Engineer: The target is NADH-quinone oxidoreductase from Chloroflexota, possibly just one domain: MSVVIHSRSLYQVAEFLKNTPGLDFDYLTNLAAVDYLDYFEVVYHLVSLKHNHSLVLKTRCYDRDKPVVPSVVSLWRAADFQEREAYDLMGIVFQGHPNLKRLLLWEGFVGHPLRRDYL

The starting minibinder is: DDAEERRIARRLIDFARAFLEAHADDDDPDALEFVVVAYEGGRERPLAILRRRGNRVEVFEELQ

Analyst: All structures and binding effects here are computed; none of these binders has been made or measured.

Engineer: What does H23K do in the binder's first helix?

Analyst: Computed binding is essentially unchanged. Neither histidine nor lysine keeps steady contact with the target, so the parent stays.

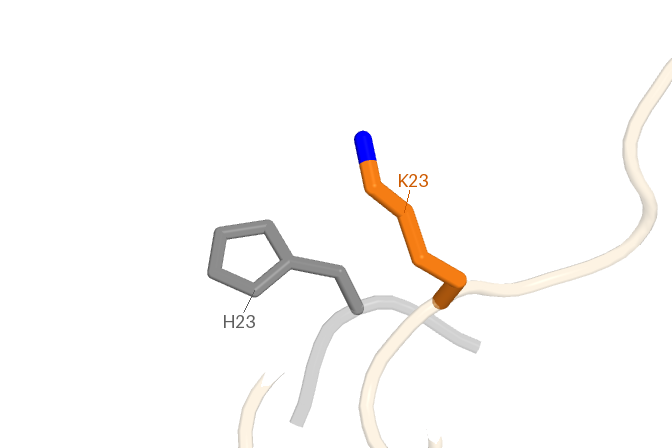
H23K with no target residue nearby; close-ups show old side chains in gray, new ones in orange and target residues in blue. Here and below, any dashes link polar atoms that lie close in one sampled model; only those that persist from model to model count as bonds in the text.

Engineer: And E4D and E5R in that helix, with L32M in the first strand?

Analyst: They are predicted to be tolerated, though the pose is uncertain. The parent's E4 hydrogen-bonds to target H53, E5 to the backbone of target M1, and L32 grazes target S9. Their replacements cannot be placed reliably, and the parent remains.

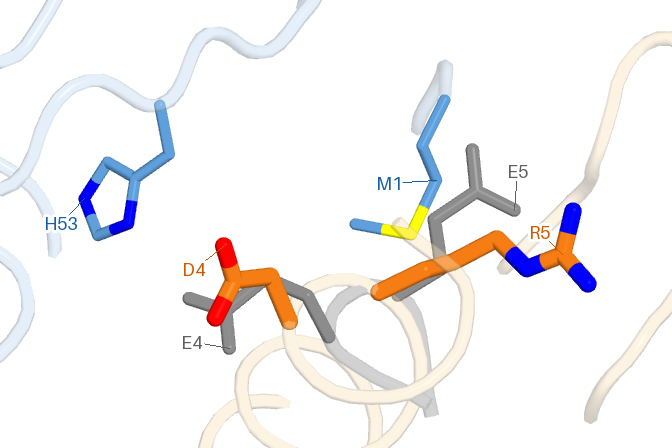
E4D and E5R with target M1 and H53.

Engineer: What about V37S in the first strand?

Analyst: The calculation favors it, making it the parent. Valine only brushes target S2, V3 and V4, whereas serine forms a backbone-to-backbone hydrogen bond with S2. Binder Y39 also gains target M1 and V56, and binder E44 bonds to S2. The smaller side chain may let the strands draw closer.

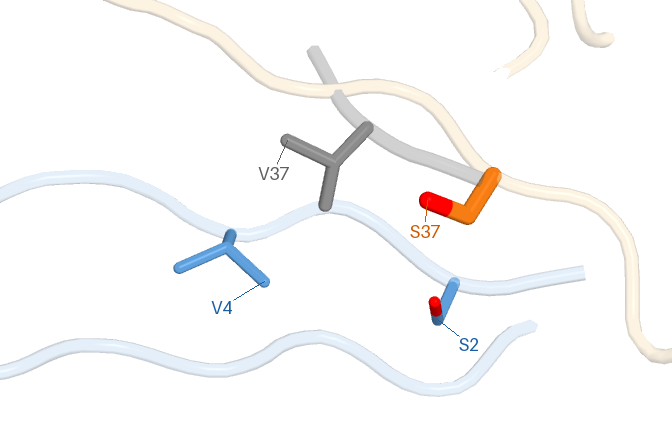
V37S with target S2 and V4.

Engineer: Suppose F34I and Y39D go into that strand.

Analyst: The predicted effect is neutral, so neither is kept. Isoleucine retains target I5 but loses V13. Aspartate gives up tyrosine's packing against target M1, S2 and V56, only skimming M1. The contacts don't explain why these losses cost nothing overall.

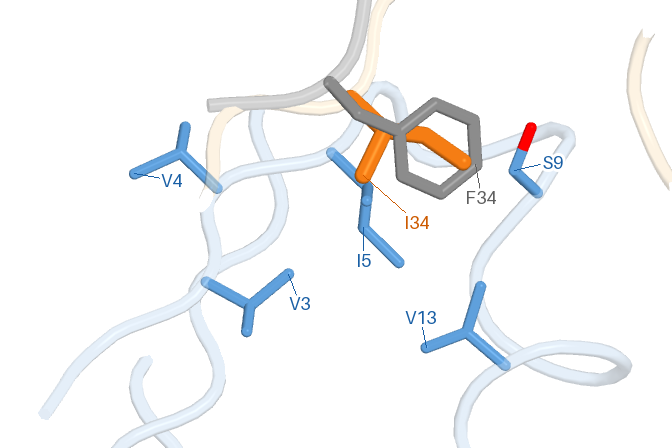
F34I with target V3, V4, I5, S9 and V13.

Engineer: How does V36R fare?

Analyst: It is predicted to weaken binding and is dropped. The binder's valine rests against target V3, while the arginine variant has no reliable pose. A long, charged side chain probably suits this nonpolar spot poorly.

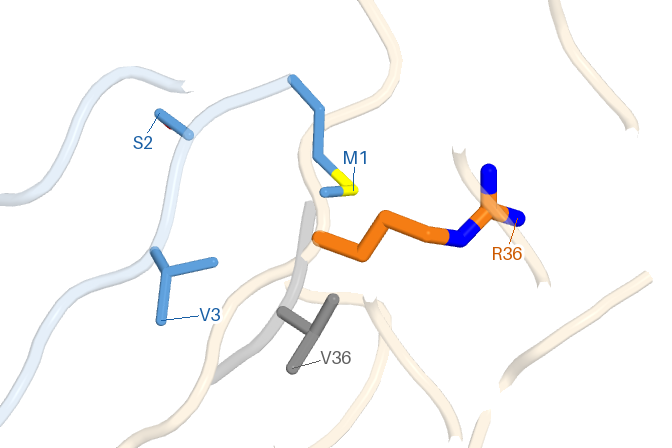
V36R with target M1, S2 and V3.

Engineer: What about A31L, in the loop before that strand, with S37N?

Analyst: Computed binding holds level, and the parent stays. Leucine contacts target H6 where alanine met R8. Asparagine preserves the backbone bond to target S2 and adds another hydrogen bond to it, without net benefit for the pair.

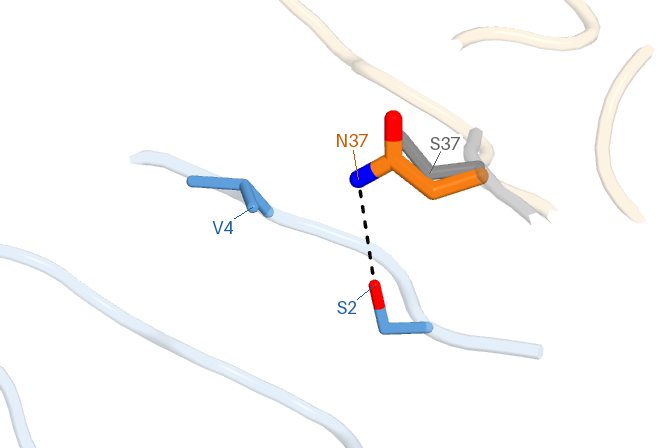
S37N with target S2 and V4.

Engineer: And A31P?

Analyst: Computed binding goes up, and proline is carried forward. It touches target R8 less than alanine does, and binder D26 loses its salt bridge to R8, but binder L32 now leans against that arginine. Proline restricts the backbone, so it may hold the loop in a useful shape.

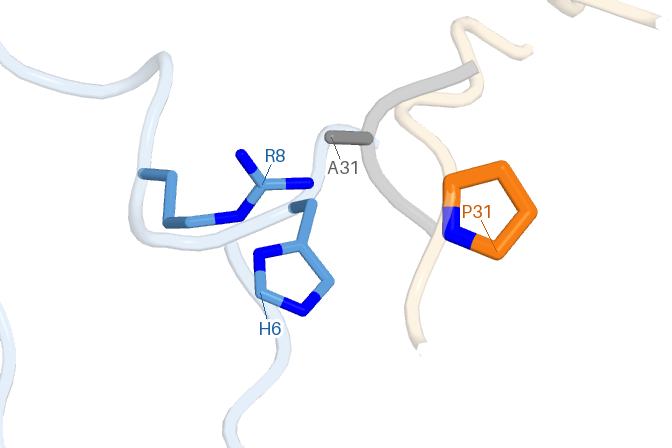
A31P with target H6 and R8.

Engineer: What happens with I8M in the first helix, V35M in the first strand and E44W in the second?

Analyst: The calculation disfavors the set, so it is discarded. M8 additionally reaches target F25, and M35 adds packing to its backbone bond with target V4. However, W44 trades glutamate's hydrogen bond to target S2 and salt bridge to K58 for packing against M1, S2 and V56. Binder L12 also loses target F16 and L17, and binder E4 loses H53. These losses may outweigh the new packing, but no single substitution can be blamed.

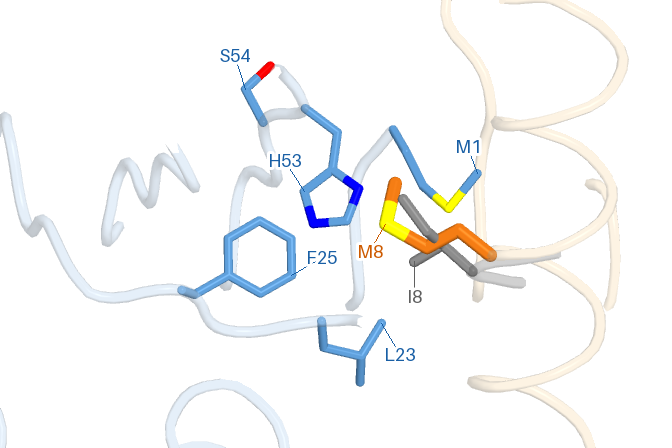
I8M with target M1, L23, F25, H53 and S54.

Engineer: What does L32E do alone?

Analyst: It makes no real predicted difference and isn't kept. Leucine's packing against target R8 becomes a salt bridge, with a hydrogen bond to target S9. The cost of removing water from a charged group may offset those bonds.

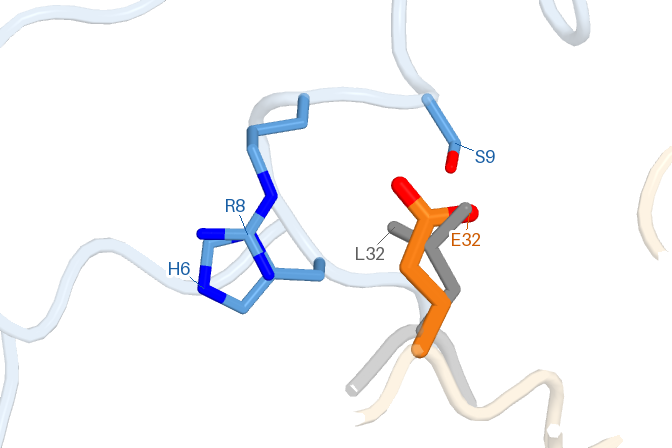
L32E with target H6, R8 and S9.

Engineer: How about R11M and L12I in the first helix?

Analyst: The pair is predicted to strengthen binding and enters the parent. Methionine stays against target L23 but loses arginine's hydrogen bond to the P21 backbone. Isoleucine keeps target V3, L17 and L55, losing F16, while binder R7 gains a bond to the backbone of target G22. An uncharged residue may suit L23 better, though the substitutions' contributions aren't separable.

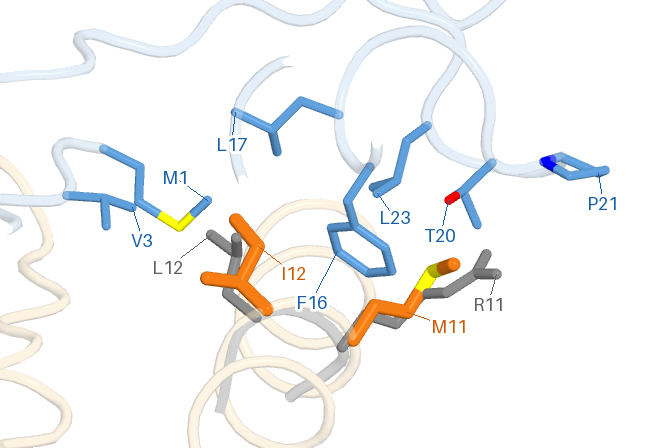
R11M and L12I with target M1, V3, F16, L17, T20, P21 and L23.

Engineer: What if H23K and L32E are combined with the loop substitution G41D?

Analyst: The predicted effect is positive, and all three are retained. E32 lies against target R8 and hydrogen-bonds to S9, where leucine only grazed H6. K23 comes near the like-charged R8, and position 41 still makes no steady contact. Binder M11, P31 and V36 gain contacts with target G22, R8 and M1, respectively. H23K and L32E were each neutral in earlier parents, so the gain could reflect their combination, G41D or the changed background.

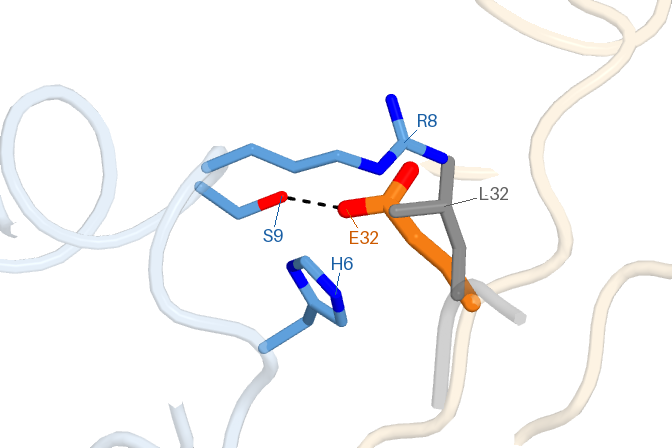
L32E with target H6, R8 and S9.

Engineer: And F34I paired with V36I?

Analyst: This variant is predicted to be advantageous and becomes the parent. I34 again holds target I5 and loses V13, I36 covers target M1 and V3 as valine did, and binder I12 loses target L55. The contacts don't explain the gain, though isoleucine's branched shape generally suits strands.

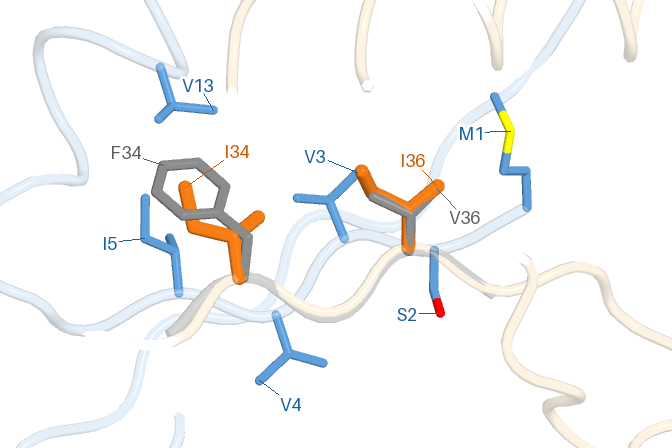
F34I and V36I with target M1, S2, V3, V4, I5 and V13.

Engineer: What about F19L in the first helix?

Analyst: It is predicted to be tolerated, with no gain, so phenylalanine stays. Leucine keeps target Q12 but loses S9. New contacts from binder F15 to target Q12 and binder E32 to target H6 may compensate.

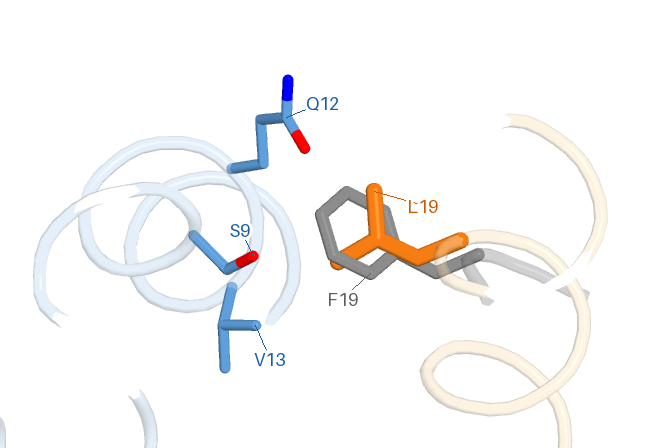
F19L with target S9, Q12 and V13.

Engineer: And E5N?

Analyst: Computed binding goes down, and it is set aside. Either side chain only skims target M1, while binder E4 and I12 gain packing with target H53 and L55, so contacts don't account for the drop. Asparagine's poor helix-forming tendency might.

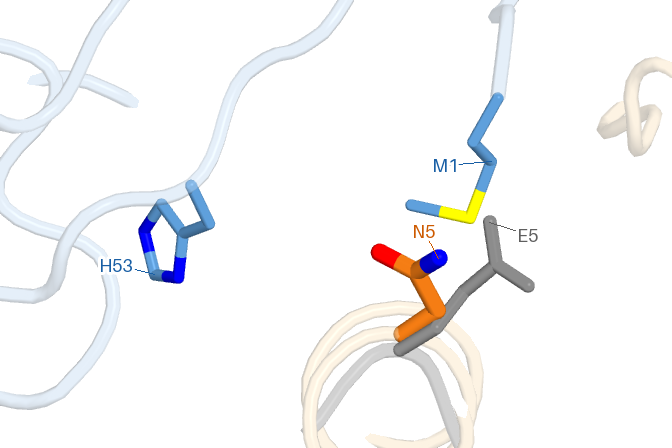
E5N with target M1 and H53.

Engineer: What about E5N and F19L together?

Analyst: The predicted effect is negative, leaving the parent in place. N5 still grazes target M1, and L19 keeps only target Q12. Binder E4 and F15 gain target H53 and Q12, but binder Y39 loses target V56. The single variants point to E5N as the likelier cause.

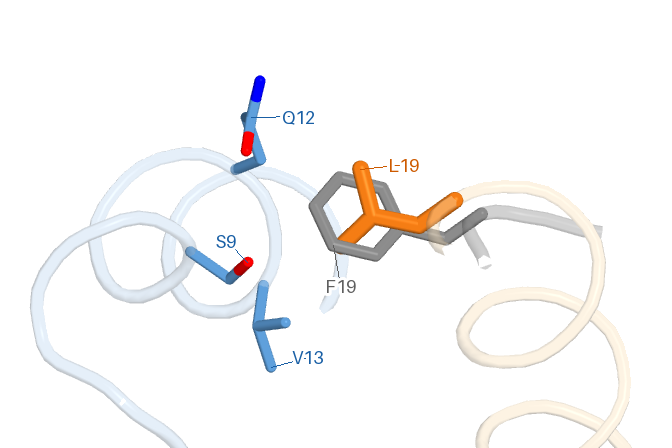
F19L with target S9, Q12 and V13.

Engineer: How do A22Q in the first helix and D28A in the following loop fare?

Analyst: The calculation is indifferent, and neither is adopted. Both positions lack steady target contact before and after.

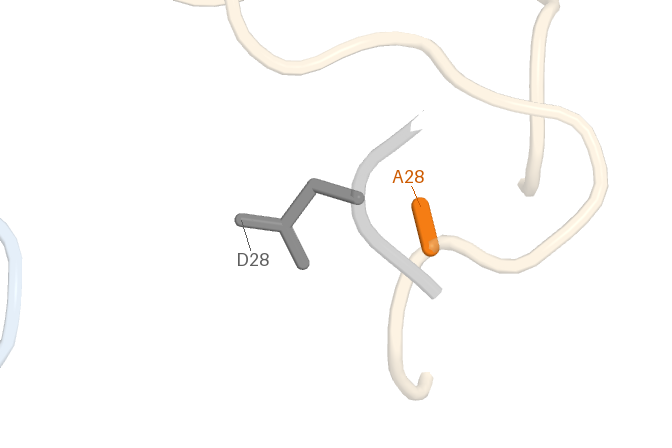
D28A, with no target residue close enough to draw.

Engineer: What does I8F do?

Analyst: It is predicted to be damaging, so isoleucine stays. The ring keeps target M1 and H53 but exchanges L23 for F25. Binder I12 loses target V3 and L17 while gaining M1, and binder F19 gains target V13. As in the I8M variant, position 12 loses hydrophobic partners, suggesting that a longer or bulkier residue at 8 disturbs its neighbor.

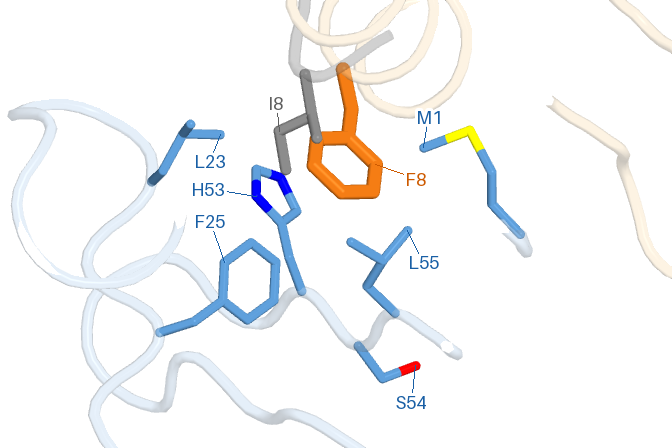
I8F with target M1, L23, F25, H53, S54 and L55.

Engineer: And E5Q with I34P?

Analyst: Computed binding falls sharply, and the pair is rejected. Q5 goes beyond glutamate's slight contact, hydrogen-bonding to the backbone of target M1 and S54. But P34 loses target I5 and only brushes H6, and the pose shifts. Despite some new helix contacts, binder K23 and E32 lose target S9, and E32 loses its salt bridge to target R8. Proline lacks a backbone NH and plausibly distorts the strand, though it isn't examined alone.

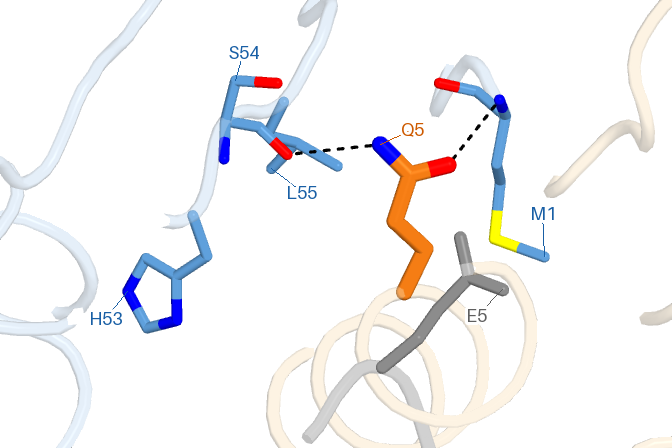
E5Q with target M1, H53, S54 and L55.

Engineer: Which design is best overall?

Analyst: The parent formed by adding F34I and V36I, which also carries R11M, L12I, H23K, A31P, L32E, V37S and G41D. It is predicted to bind far better than the start, with a confidently modelled interface: DDAEERRIARMIIDFARAFLEAKADDDDPDPEEIVISAYEDGRERPLAILRRRGNRVEVFEELQ

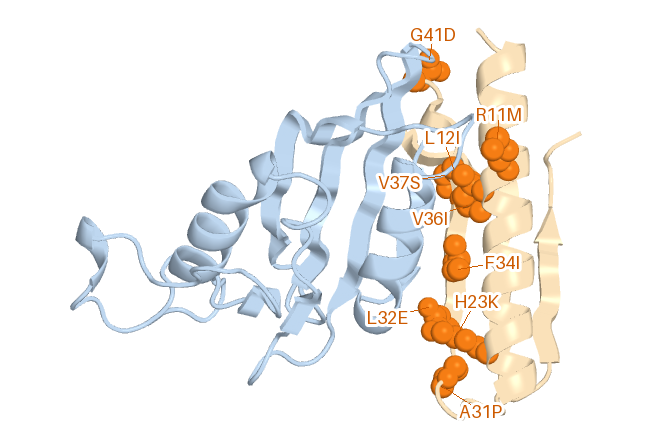
The final complex, with the target pale blue, the binder pale orange and side chains that differ from the start as orange spheres.

Engineer: What does this target want from a binder?

Analyst: The predictions favor a strand paired with the target's first strand, binder V35 and S37 making backbone bonds to target V4 and S2. Branched nonpolar residues at binder 34 and 36 cover target I5, V3 and M1.

Alongside, they favor a hydrophobic helix face: binder I8, M11 and I12 against target M1, V3, L17 and L23, with binder F15 on target V13 and F16. Position 19 accepts phenylalanine or leucine.

Polar contacts border this core. Binder R7 bonds to target G22, acidic E32 meets target R8 and S9, and E44 meets target S2 and K58. Proline suits loop position 31.

The calculations argue against arginine at 36, phenylalanine at 8, asparagine at 5 and, less directly, proline at 34. Extra contacts alone do not guarantee better predicted binding, especially when neighboring residues lose theirs.